An arginine in a loop, followed by a pair of leucines, puts charge and hydrocarbon side by side at this site on tRNA (guanine-N(7)-)-methyltransferase from Verrucomicrobiota bacterium. The binder is a 67-residue helical miniprotein. All structures here are models, and the effects on binding are computed estimates that no experiment has checked.

Target sequence: MLINRIGLTKDETQNDQVFLLSVPAGEDSLAHRRHVCSRVIPQSQFSLTNWLDPEKVFGRKAPLHVDLGCGDGSFLCALAQRLPDKNFLGIERLLSRIRSSARKAASLDNVRILQMESFYAVRYLLPAESVETFYLLFPDPWPKRRHHRRRIVTPDFLKSVHVALEYNGVIYIATDHLDYFRKIRKIAASTPGFAIDDVDLDLPQSRFWLIFEQKSATIYWLALRKVSDSEAYTKIAKFFEQLRE

Starting binder sequence: MSEERKKFLKKELRRIAENYTESYNEEAAEVRASGEPGAEEYLKILRDFYKSKMANIKKEIKEVEDA

In silico complex, binder last:
């Protein structure tokens, strides 16, 4: 493991984002490291009372796509490169994965990465009706029964997704665990305001499909489209908006 | 803010703190298992980062209490 030494000023080294992105100076110029750091959203830009503002985060207004658990950023960056007119936000918990994704995103102006647990980000940090598309690819299945409470897909998760989605927005869910997929379908069927949609429409899937086609496992897909206002969830949405004021 | 809302938000903030702790433990276990040189220097940076995250959560909890 390389010792992190970066040629940043004192102000830059006091940024929490800088500590996450500390890498050896090797081939990296100071300008390059600043690009890598600029892909990760500083912790000072969000809290329970200060929602993320996508236009401020990206420096432009464009349809927002969110990759929940973006890992090393391979999927996120491949889509962002194919769709330069869309904004792409990766959510990831682990610092090493964030470093990998931020380095991949350094040359992509339309990618940002947030270190956060995915449900918290959706429920508390993303403004209502701000997301065109969510991706939830291979969420942890927690296969032991005593661990099922750790699964991200719950009724509260889908309700929070519904609030954050634009009307006609979609969440794509993929898993290779049949038991978990069956549970996800049941939760979706009991969560009003979604319609099941076809997965193979209009996605820029050449690189995306290549990544998944290289796997020998059966992959189960579900697309849920927001087809109603979030009226059943309005109290939750208004409650969080009031915290912002 | 109602006491019911304060209780709810503090519960959610504590859950997020638990998620930070789990994230650190998961990554630290992977780093130690790797056997790579410089692991302890990296772990110090990782601990300092999560210490800052935890301090911010404590600040948010106090802001909720004071709201």
């Amino acid at each position: 493991m390389l010792i992190n030494r970066i040629g940043l000023t004192k102000d830059e080294t006091q940024n929490d984002q800088v500590f996450l992105l500390s890498v050896p100076a090797g081939e990296d110029s100071l300008a390059h490291r600043r690009h890598v750091c600029s892909r990760v959203i500083p912790q000072s830009q969000f809290s329970l009372t200060n929602w993320l503002d996508p236009e401020k985060v990206f420096g432009r207004k464009a349809p927002l796509h969110v990759d929940l658990g973006c890992g090393d950023g391979s999927f996120l960056c491949a889509l962002a490169q194919r769709l330069p007119d869309k904004n792409f936000l990766g959510i990831e918990r682990l610092l090493s994965r964030i470093r990998s994704s931020a380095r991949k995103a350094a040359s992509l102006d339309n990618v940002r990465i947030l270190q956060m647990e995915s449900f918290y980000a959706v429920r508390y940090l993303l403004p209502a009706e701000s997301v065109e598309t969510f991706y939830l690819l291979f969420p942890d299945p927690w296969p032991k029964r005593r661990h099922h409470r750790r699964r991200i897909v719950t009724p509260d998760f889908l309700k929070s997704v519904h609030v954050a989605l634009e009307y006609n927005g979609v969440i794509y869910i993929a898993t290779d665990h049949l038991d978990y997929f069956r549970k996800i379908r049941k939760i979706a069927a009991s969560t009003p305001g979604f319609a099941i949609d076809d997965v193979d429409l209009d996605l820029p899937q050449s690189r995306f499909w290549l990544i998944f086609e290289q796997k020998s496992a059966t992959i189960y897909w579900l697309a849920l489209r927001k087809v109603s206002d979030s009226e059943a969830y309005t109290k939750i949405a208004k409650f969080f908006e009031q915290l912002r004021e | 803010m109602s006491e019911e809302r304060k209780k709810f938000l503090k519960k959610e903030l504590r859950r997020i703190a638990e998620n930070y702790t789990e994230s650190y433990n998961e990554e630290a276990a992977e780093v130690r298992a790797s056997g790579e040189p410089g692991a302890e220097e990296y772990l110090k940076i990782l601990r300092d980062f999560y210490k800052s995250k935890m301090a911010n959560i404590k600040k948010e909890i106090k802001e909720v209490e004071d709201a």

The binder's first helix runs from the target's Gln242 and Leu243, past Leu48, Tyr124 and Tyr120, to that arginine, Arg93. Its second helix meets the target's Arg99, Leu95, Gln115 and Gln43. Each candidate is made from, and compared with, the best design so far, called the parent.

## Position 49

What happens when F49N replaces an aromatic ring on the second helix with a small amide?

Predicted affinity increases greatly. The binder's Phe49 lies against the target's Leu20 and Gln115, whereas Asn49 touches Leu95 and hydrogen-bonds to Gln115. An amide plausibly suits a glutamine neighbor better than a ring does. The binder's Tyr50 gives up its own bond to Gln115, while its Tyr42 gains one to the target's Ser96 backbone. This candidate becomes the parent.

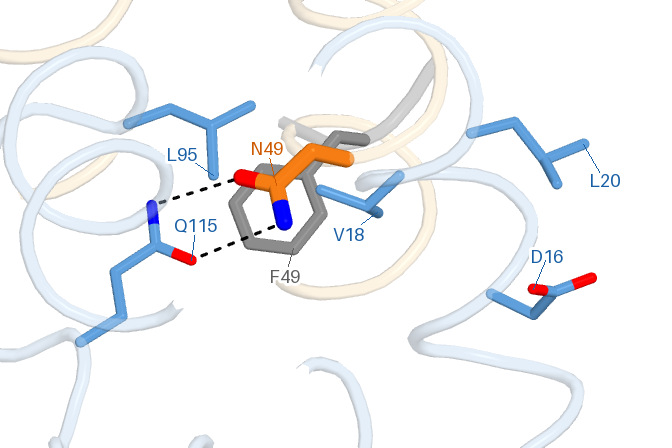
F49N near the target's Leu20, Leu95 and Gln115, with the old side chain gray, the new one orange and target residues blue. These views use one predicted model apiece and draw its polar contacts as dashes; the text counts only contacts that most of the models share.

## Positions 19 and 49

How does N19D/N49F, which adds an acid and restores the ring, compare?

It is predicted to weaken binding greatly, and no reliable bound arrangement emerges. Phenylalanine cannot keep Asn49's hydrogen bond to the target's Gln115. The binder's Asn19 rests against the target's Glu117, which could repel an aspartate. Both mutations may contribute.

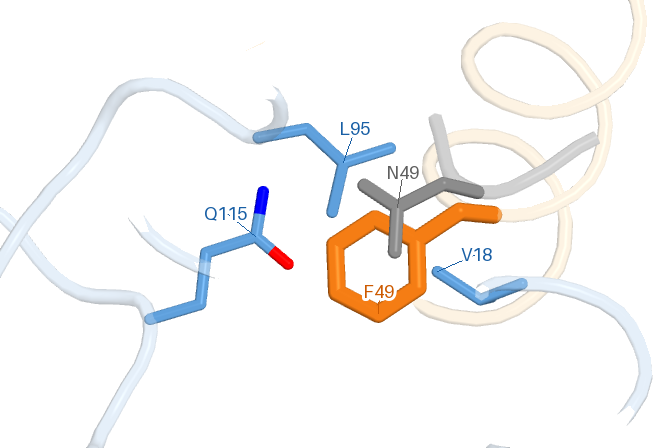
N49F, overlaid on the parent's pose, near the target's Val18, Leu95 and Gln115.

## Position 46

What does L46T do on the second helix?

Predicted affinity decreases sharply. The binder's Leu46 nestles against the target's Leu95, which the shorter threonine hardly reaches. That nonpolar contact appears important, and threonine is also less suited to a helix.

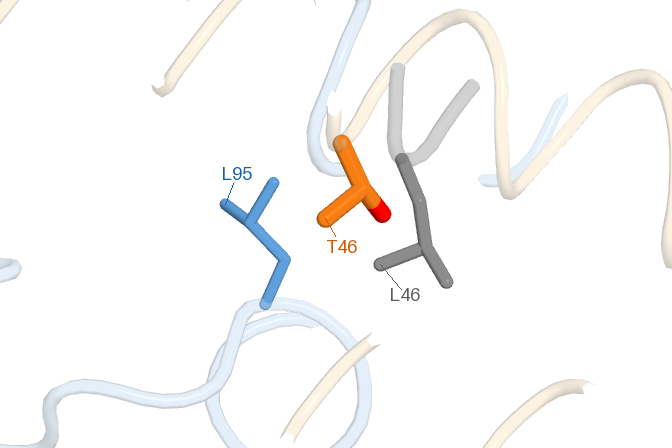
L46T beside the target's Leu95.

## Position 53

What follows when K53N swaps a long, charged side chain for a short, neutral one?

The result is a large decrease in predicted affinity. The binder's Lys53 hydrogen-bonds to the target's Gln43 and lies along Gln115. Asn53 keeps only a nonbonded contact with Gln43, and the binder shifts, separating its Tyr20 from the target's Met116. Lysine's reach probably lets it serve both glutamines.

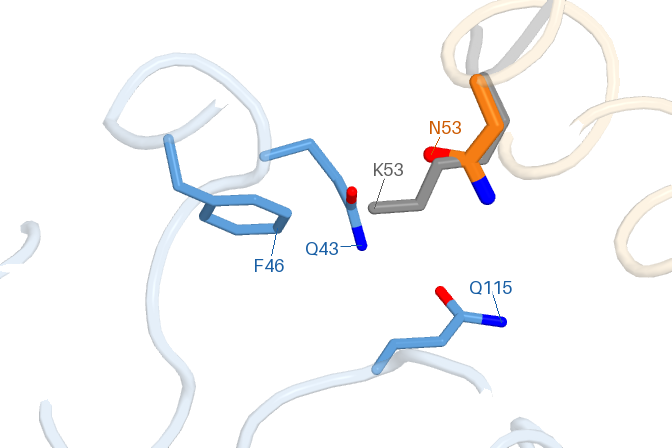
K53N among the target's Gln43, Phe46 and Gln115.

## Positions 27 and 46

How does the binder fare with E27P/L46Y, one mutation in each helix?

Predicted affinity decreases. The binder's Glu27 touches the target's Leu94 and Leu95 and hydrogen-bonds to the Leu95 and Ser96 backbone and the Ser96 side chain. Proline cannot make these bonds and may distort the helix. Tyr46 loses the contact with the target's Leu95 and only grazes Gln115. The binder moves, and either mutation could be responsible.

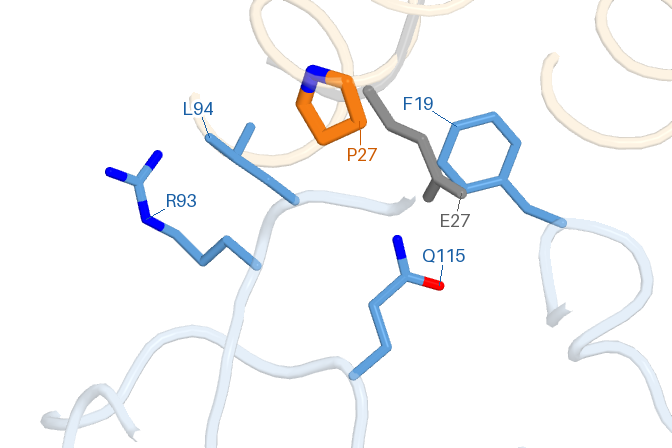
E27P, with the parent overlaid on the new pose, near the target's Phe19, Arg93, Leu94 and Gln115.

## Positions 12 and 19

What is the effect of E12R/N19D on the first helix?

The pair is predicted to weaken binding severely, leaving no trustworthy model of the complex. The binder's Glu12 leans on and hydrogen-bonds to the target's Tyr124. An arginine there could be repelled by the target's nearby Arg123, while Asp19 would again sit by Glu117. Neither mutation is tested alone.

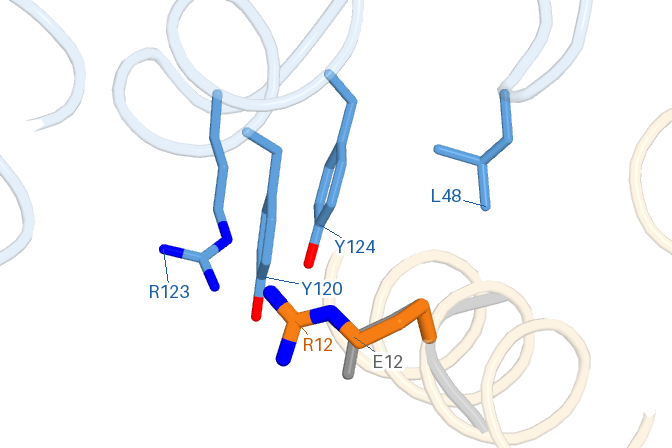
E12R, overlaid on the parent's pose, near the target's Leu48, Tyr120, Arg123 and Tyr124.

## Positions 23 and 42

Where does S23E/Y42M leave the design?

Predicted affinity decreases steeply, and the binder's placement becomes uncertain. In the parent, Ser23 hydrogen-bonds to the target's Arg93, while Tyr42 lies against Ser96 and Arg99 and bonds to the Ser96 backbone. Methionine lacks both ring and hydroxyl. Glutamate complements arginine's charge but may be too long here. The two effects cannot be separated.

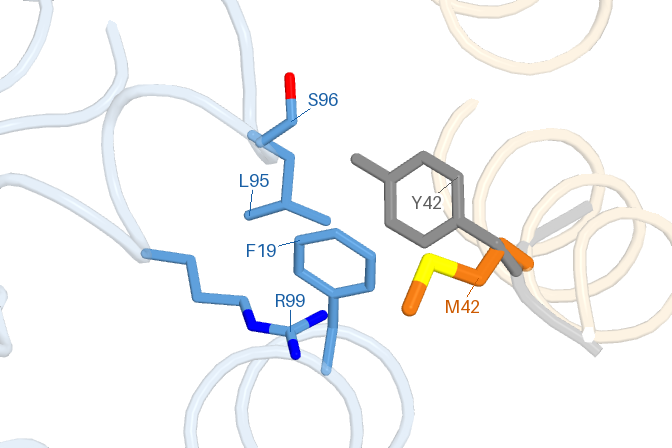
Y42M near the target's Phe19, Leu95, Ser96 and Arg99.

## Position 13

What happens when L13K puts a charge in place of a leucine?

Binding is predicted to weaken greatly, with no dependable pose. The binder's Leu13 sits against the target's Leu48. Lysine would probably have to shed water from its charged tip to occupy this oily contact.

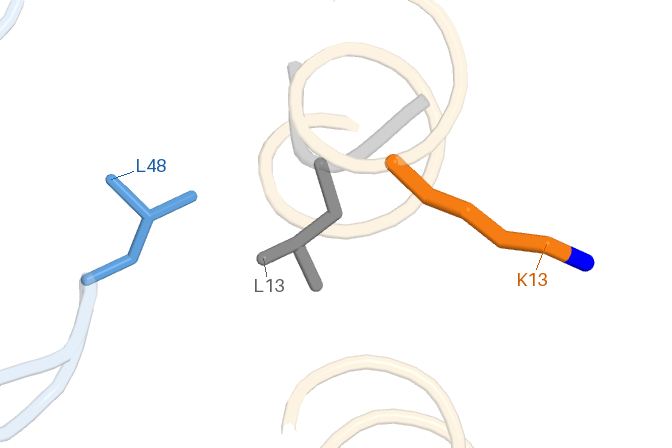
L13K, overlaid on the parent's pose, beside the target's Leu48.

## Positions 19 and 45

How do the modest substitutions in N19S/I45L play out?

Predicted affinity increases. The binder's Ser19 touches the target's Tyr120, where Asn19 touches Glu117. Ile45 rests on the target's Val18, whereas Leu45 only brushes Leu95 and Arg99. A small neutral residue may fit better at 19, and leucine favors helices, but the contacts do not clearly explain the gain. Both mutations pass into the new parent.

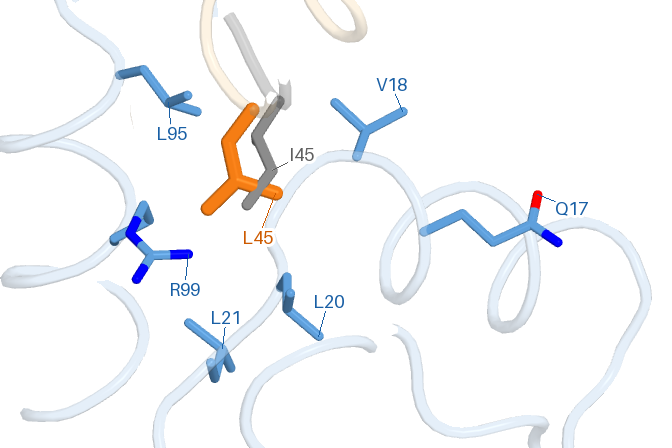
I45L near the target's Val18, Leu20, Leu95 and Arg99.

## Positions 26 and 49

What comes of E26L/N49G, which replaces a polar side chain on each helix?

A large decrease in predicted affinity follows, and no convincing complex forms in the model. Leucine cannot preserve the salt bridge from the binder's Glu26 to the target's Arg93. Glycine removes the side chain that meets the target's Leu95 and Gln115, and may loosen the helix. Either loss could matter.

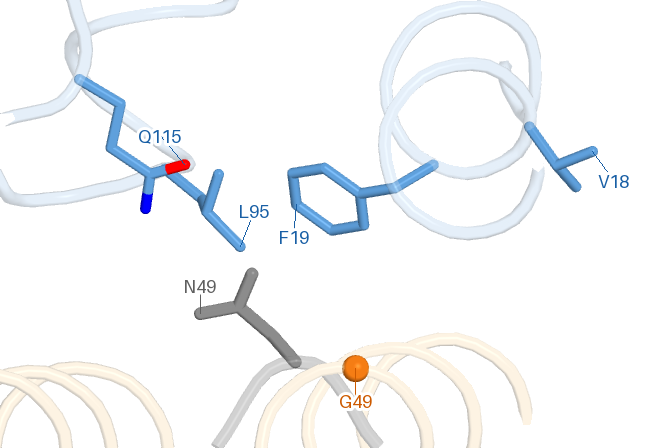
N49G near the target's Val18, Phe19, Leu95 and Gln115.

## Positions 12 and 49

How does the same glycine fare in E12Q/N49G?

This combination is also predicted to weaken binding greatly, again without a reliable pose. Glutamine keeps roughly the shape of the binder's Glu12 and could still bond to the target's Tyr124. Suspicion therefore falls on Gly49, shared with the previous candidate, although it is never isolated.

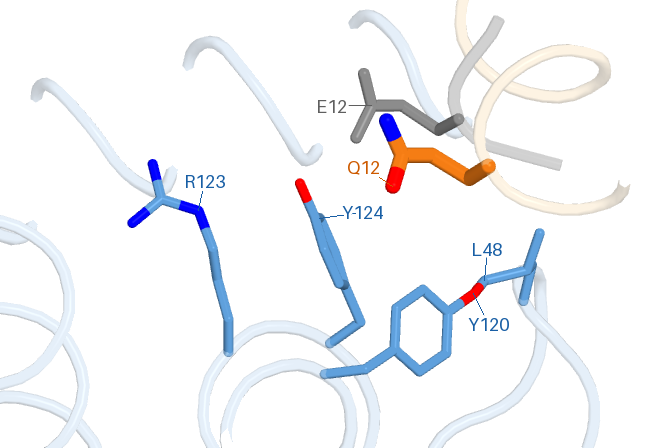
E12Q near the target's Leu48, Tyr120, Arg123 and Tyr124.

## Position 8

What does the extra hydroxyl in F8Y do?

It is predicted to weaken binding. The binder's Phe8 contacts the target's Phe239 and Leu243. Tyr8 hydrogen-bonds to Tyr124 and touches Phe239 and Phe240, but leaves Leu243. The binder's Arg5 also loses its packing against the target's Gln242, and its Ser19 parts from Tyr120. The new bond apparently does not repay the disturbed fit.

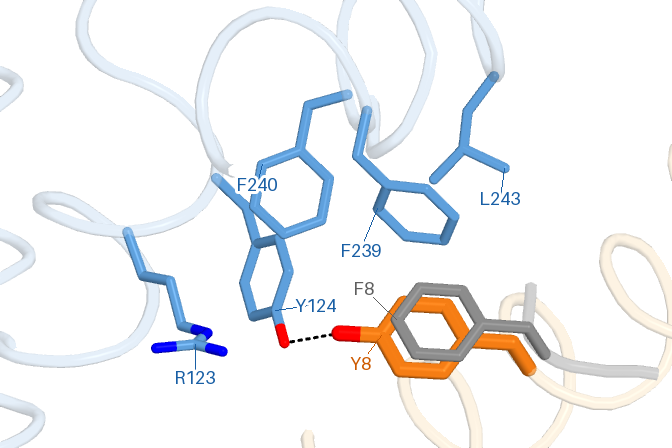
F8Y among the target's Tyr124, Phe239, Phe240 and Leu243.

## Positions 12 and 23

What happens when E12D/S23D places aspartates near the target's arginines?

Predicted affinity decreases. The binder's Asp12 retains the Tyr124 contacts and adds a salt bridge to the target's Arg123, while Asp23 forms one with Arg93 in place of serine's hydrogen bond. However, the binder shifts, and its Leu13 and Ile16 come away from the target's Leu48. The lost nonpolar packing may outweigh the new charge pairs.

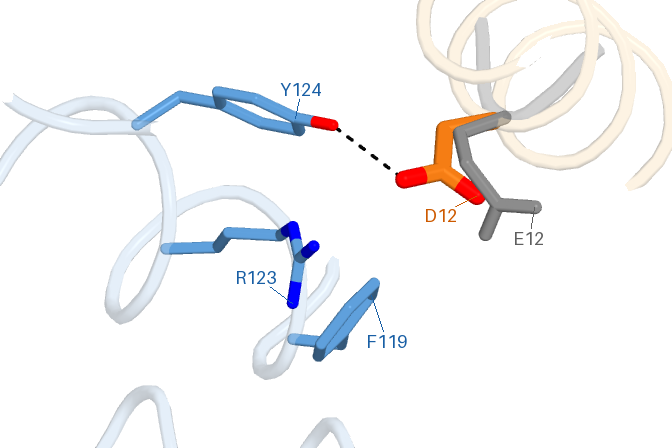
E12D, with the parent overlaid on the new pose, near the target's Phe119, Arg123 and Tyr124.

## Positions 12 and 22

How does E12M/E22D, which removes one acid and shortens another, compare?

It is predicted to strengthen binding. The binder's Met12 gives up glutamate's hydrogen bond but lies against the target's Tyr124 and Thr49. The binder's Leu13 also gains Thr49, and its Tyr20 bonds to the target's Gln115 backbone. Position 22 has no lasting target contact in either form, so methionine's flexible, nonpolar chain is the likelier cause, though unproven. Both mutations are carried forward.

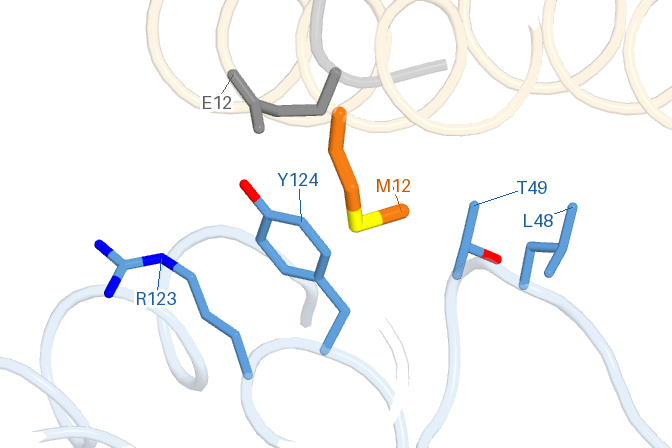
E12M near the target's Leu48, Thr49, Arg123 and Tyr124.

## Position 5

What does R5K, an exchange of positive side chains, change?

Predicted affinity is essentially unchanged. The binder's Arg5 hydrogen-bonds along the target's backbone from Gln242 to Glu245. Lys5 keeps just the bond to Gln242 and a contact with Leu243. The richer network may add little at the exposed end of the target chain. The parent keeps Arg5.

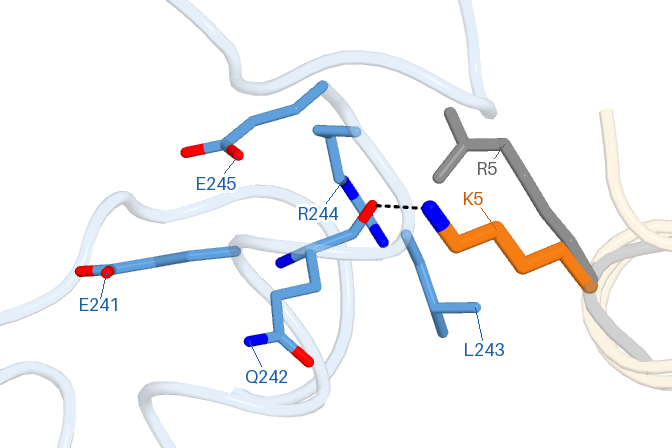
R5K beside the target's residues Glu241 through Glu245.

## Position 13 with Met12

How does L13K behave now that methionine is its neighbor?

Once more, predicted affinity decreases greatly. The parent's Leu13 contacts the target's Leu48 and Thr49, but Lys13 only skims Leu48 and Tyr120, and the binder adopts a different pose. The same result in two backgrounds supports a need for nonpolar packing here.

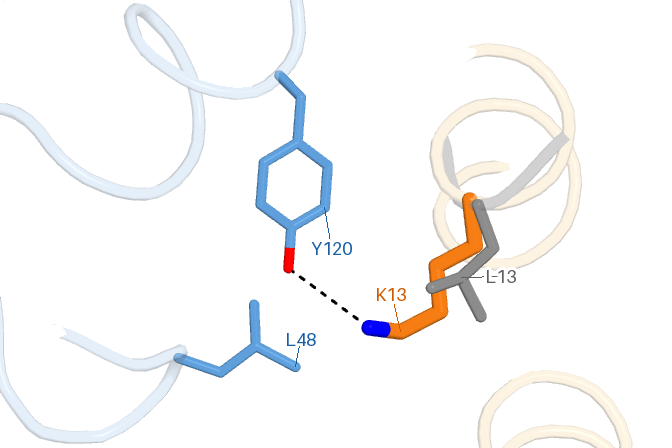
L13K, with the parent overlaid on the new pose, near the target's Leu48 and Tyr120.

## Position 23

What follows when S23V trades a hydroxyl for a branched hydrocarbon?

The mutation is predicted to weaken binding. The binder's Val23 touches the target's Arg93 and Leu94 but cannot keep serine's hydrogen bond to Arg93. Farther along the helix, the binder's Arg5 loses some backbone bonds and its Phe8 leaves the target's Leu243. Serine's small size and polarity both plausibly help.

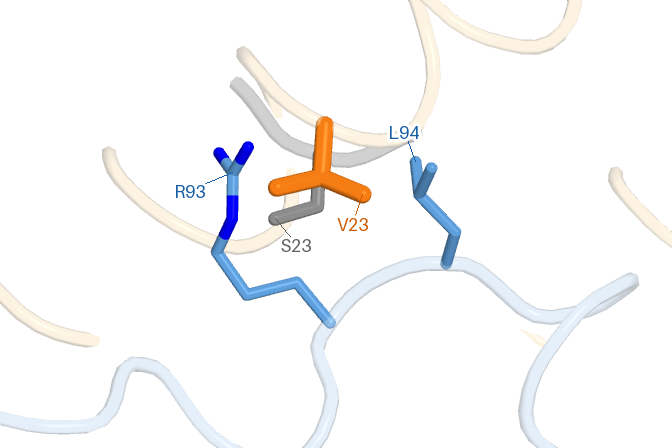
S23V beside the target's Arg93 and Leu94.

## The resulting design

The best design overall is the E12M/E22D candidate, which carries E12M/N19S/E22D/I45L/F49N relative to the start. Its predicted affinity is far higher than the starting binder's, and its interface is modeled with confidence.

Final binder sequence: MSEERKKFLKKMLRRIAESYTDSYNEEAAEVRASGEPGAEEYLKLLRDNYKSKMANIKKEIKEVEDA

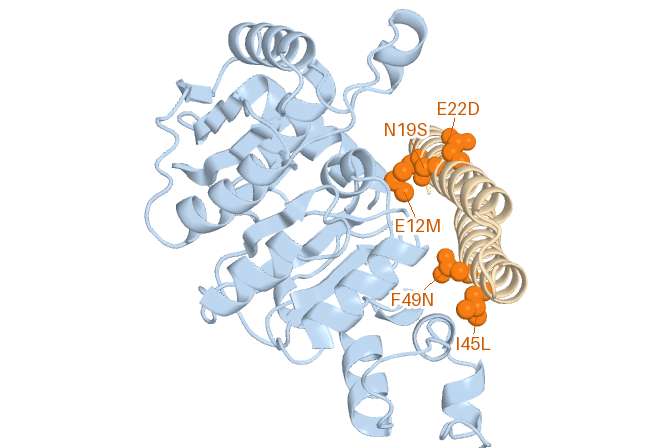
The final complex, with the target pale blue, the binder pale orange and side chains that differ from the start as orange spheres.

On the first helix, the predictions favor a nonpolar face against the target's Leu48, Thr49, Tyr124 and Leu243, supplied by the binder's Phe8, Met12, Leu13 and Ile16. Small, neutral serines suit binder positions 19 and 23. The binder's Glu26 pairs with the target's Arg93 and its Glu27 bonds to Leu95 and Ser96, although both are changed only alongside other mutations. Binder position 5 accepts arginine or lysine.

On the second helix, the predictions favor leucine at 46 against the target's Leu95, asparagine at 49 to bond with Gln115, and a long lysine at 53 to reach Gln43 and Gln115. With less direct evidence, they support the binder's Tyr42 beside the target's Ser96 and Arg99, and its Leu45, which in this design meets the target's Phe19.

The predictions argue against lysine at binder position 13, tyrosine at 8, valine at 23, phenylalanine at 49 and shorter side chains at 46 or 53. Paired mutations also cast doubt on aspartate at 19, acids at 23, proline at 27 and glycine at 49. In these models, an added hydrogen bond or salt bridge is a poor trade when it comes with the loss of established nonpolar packing.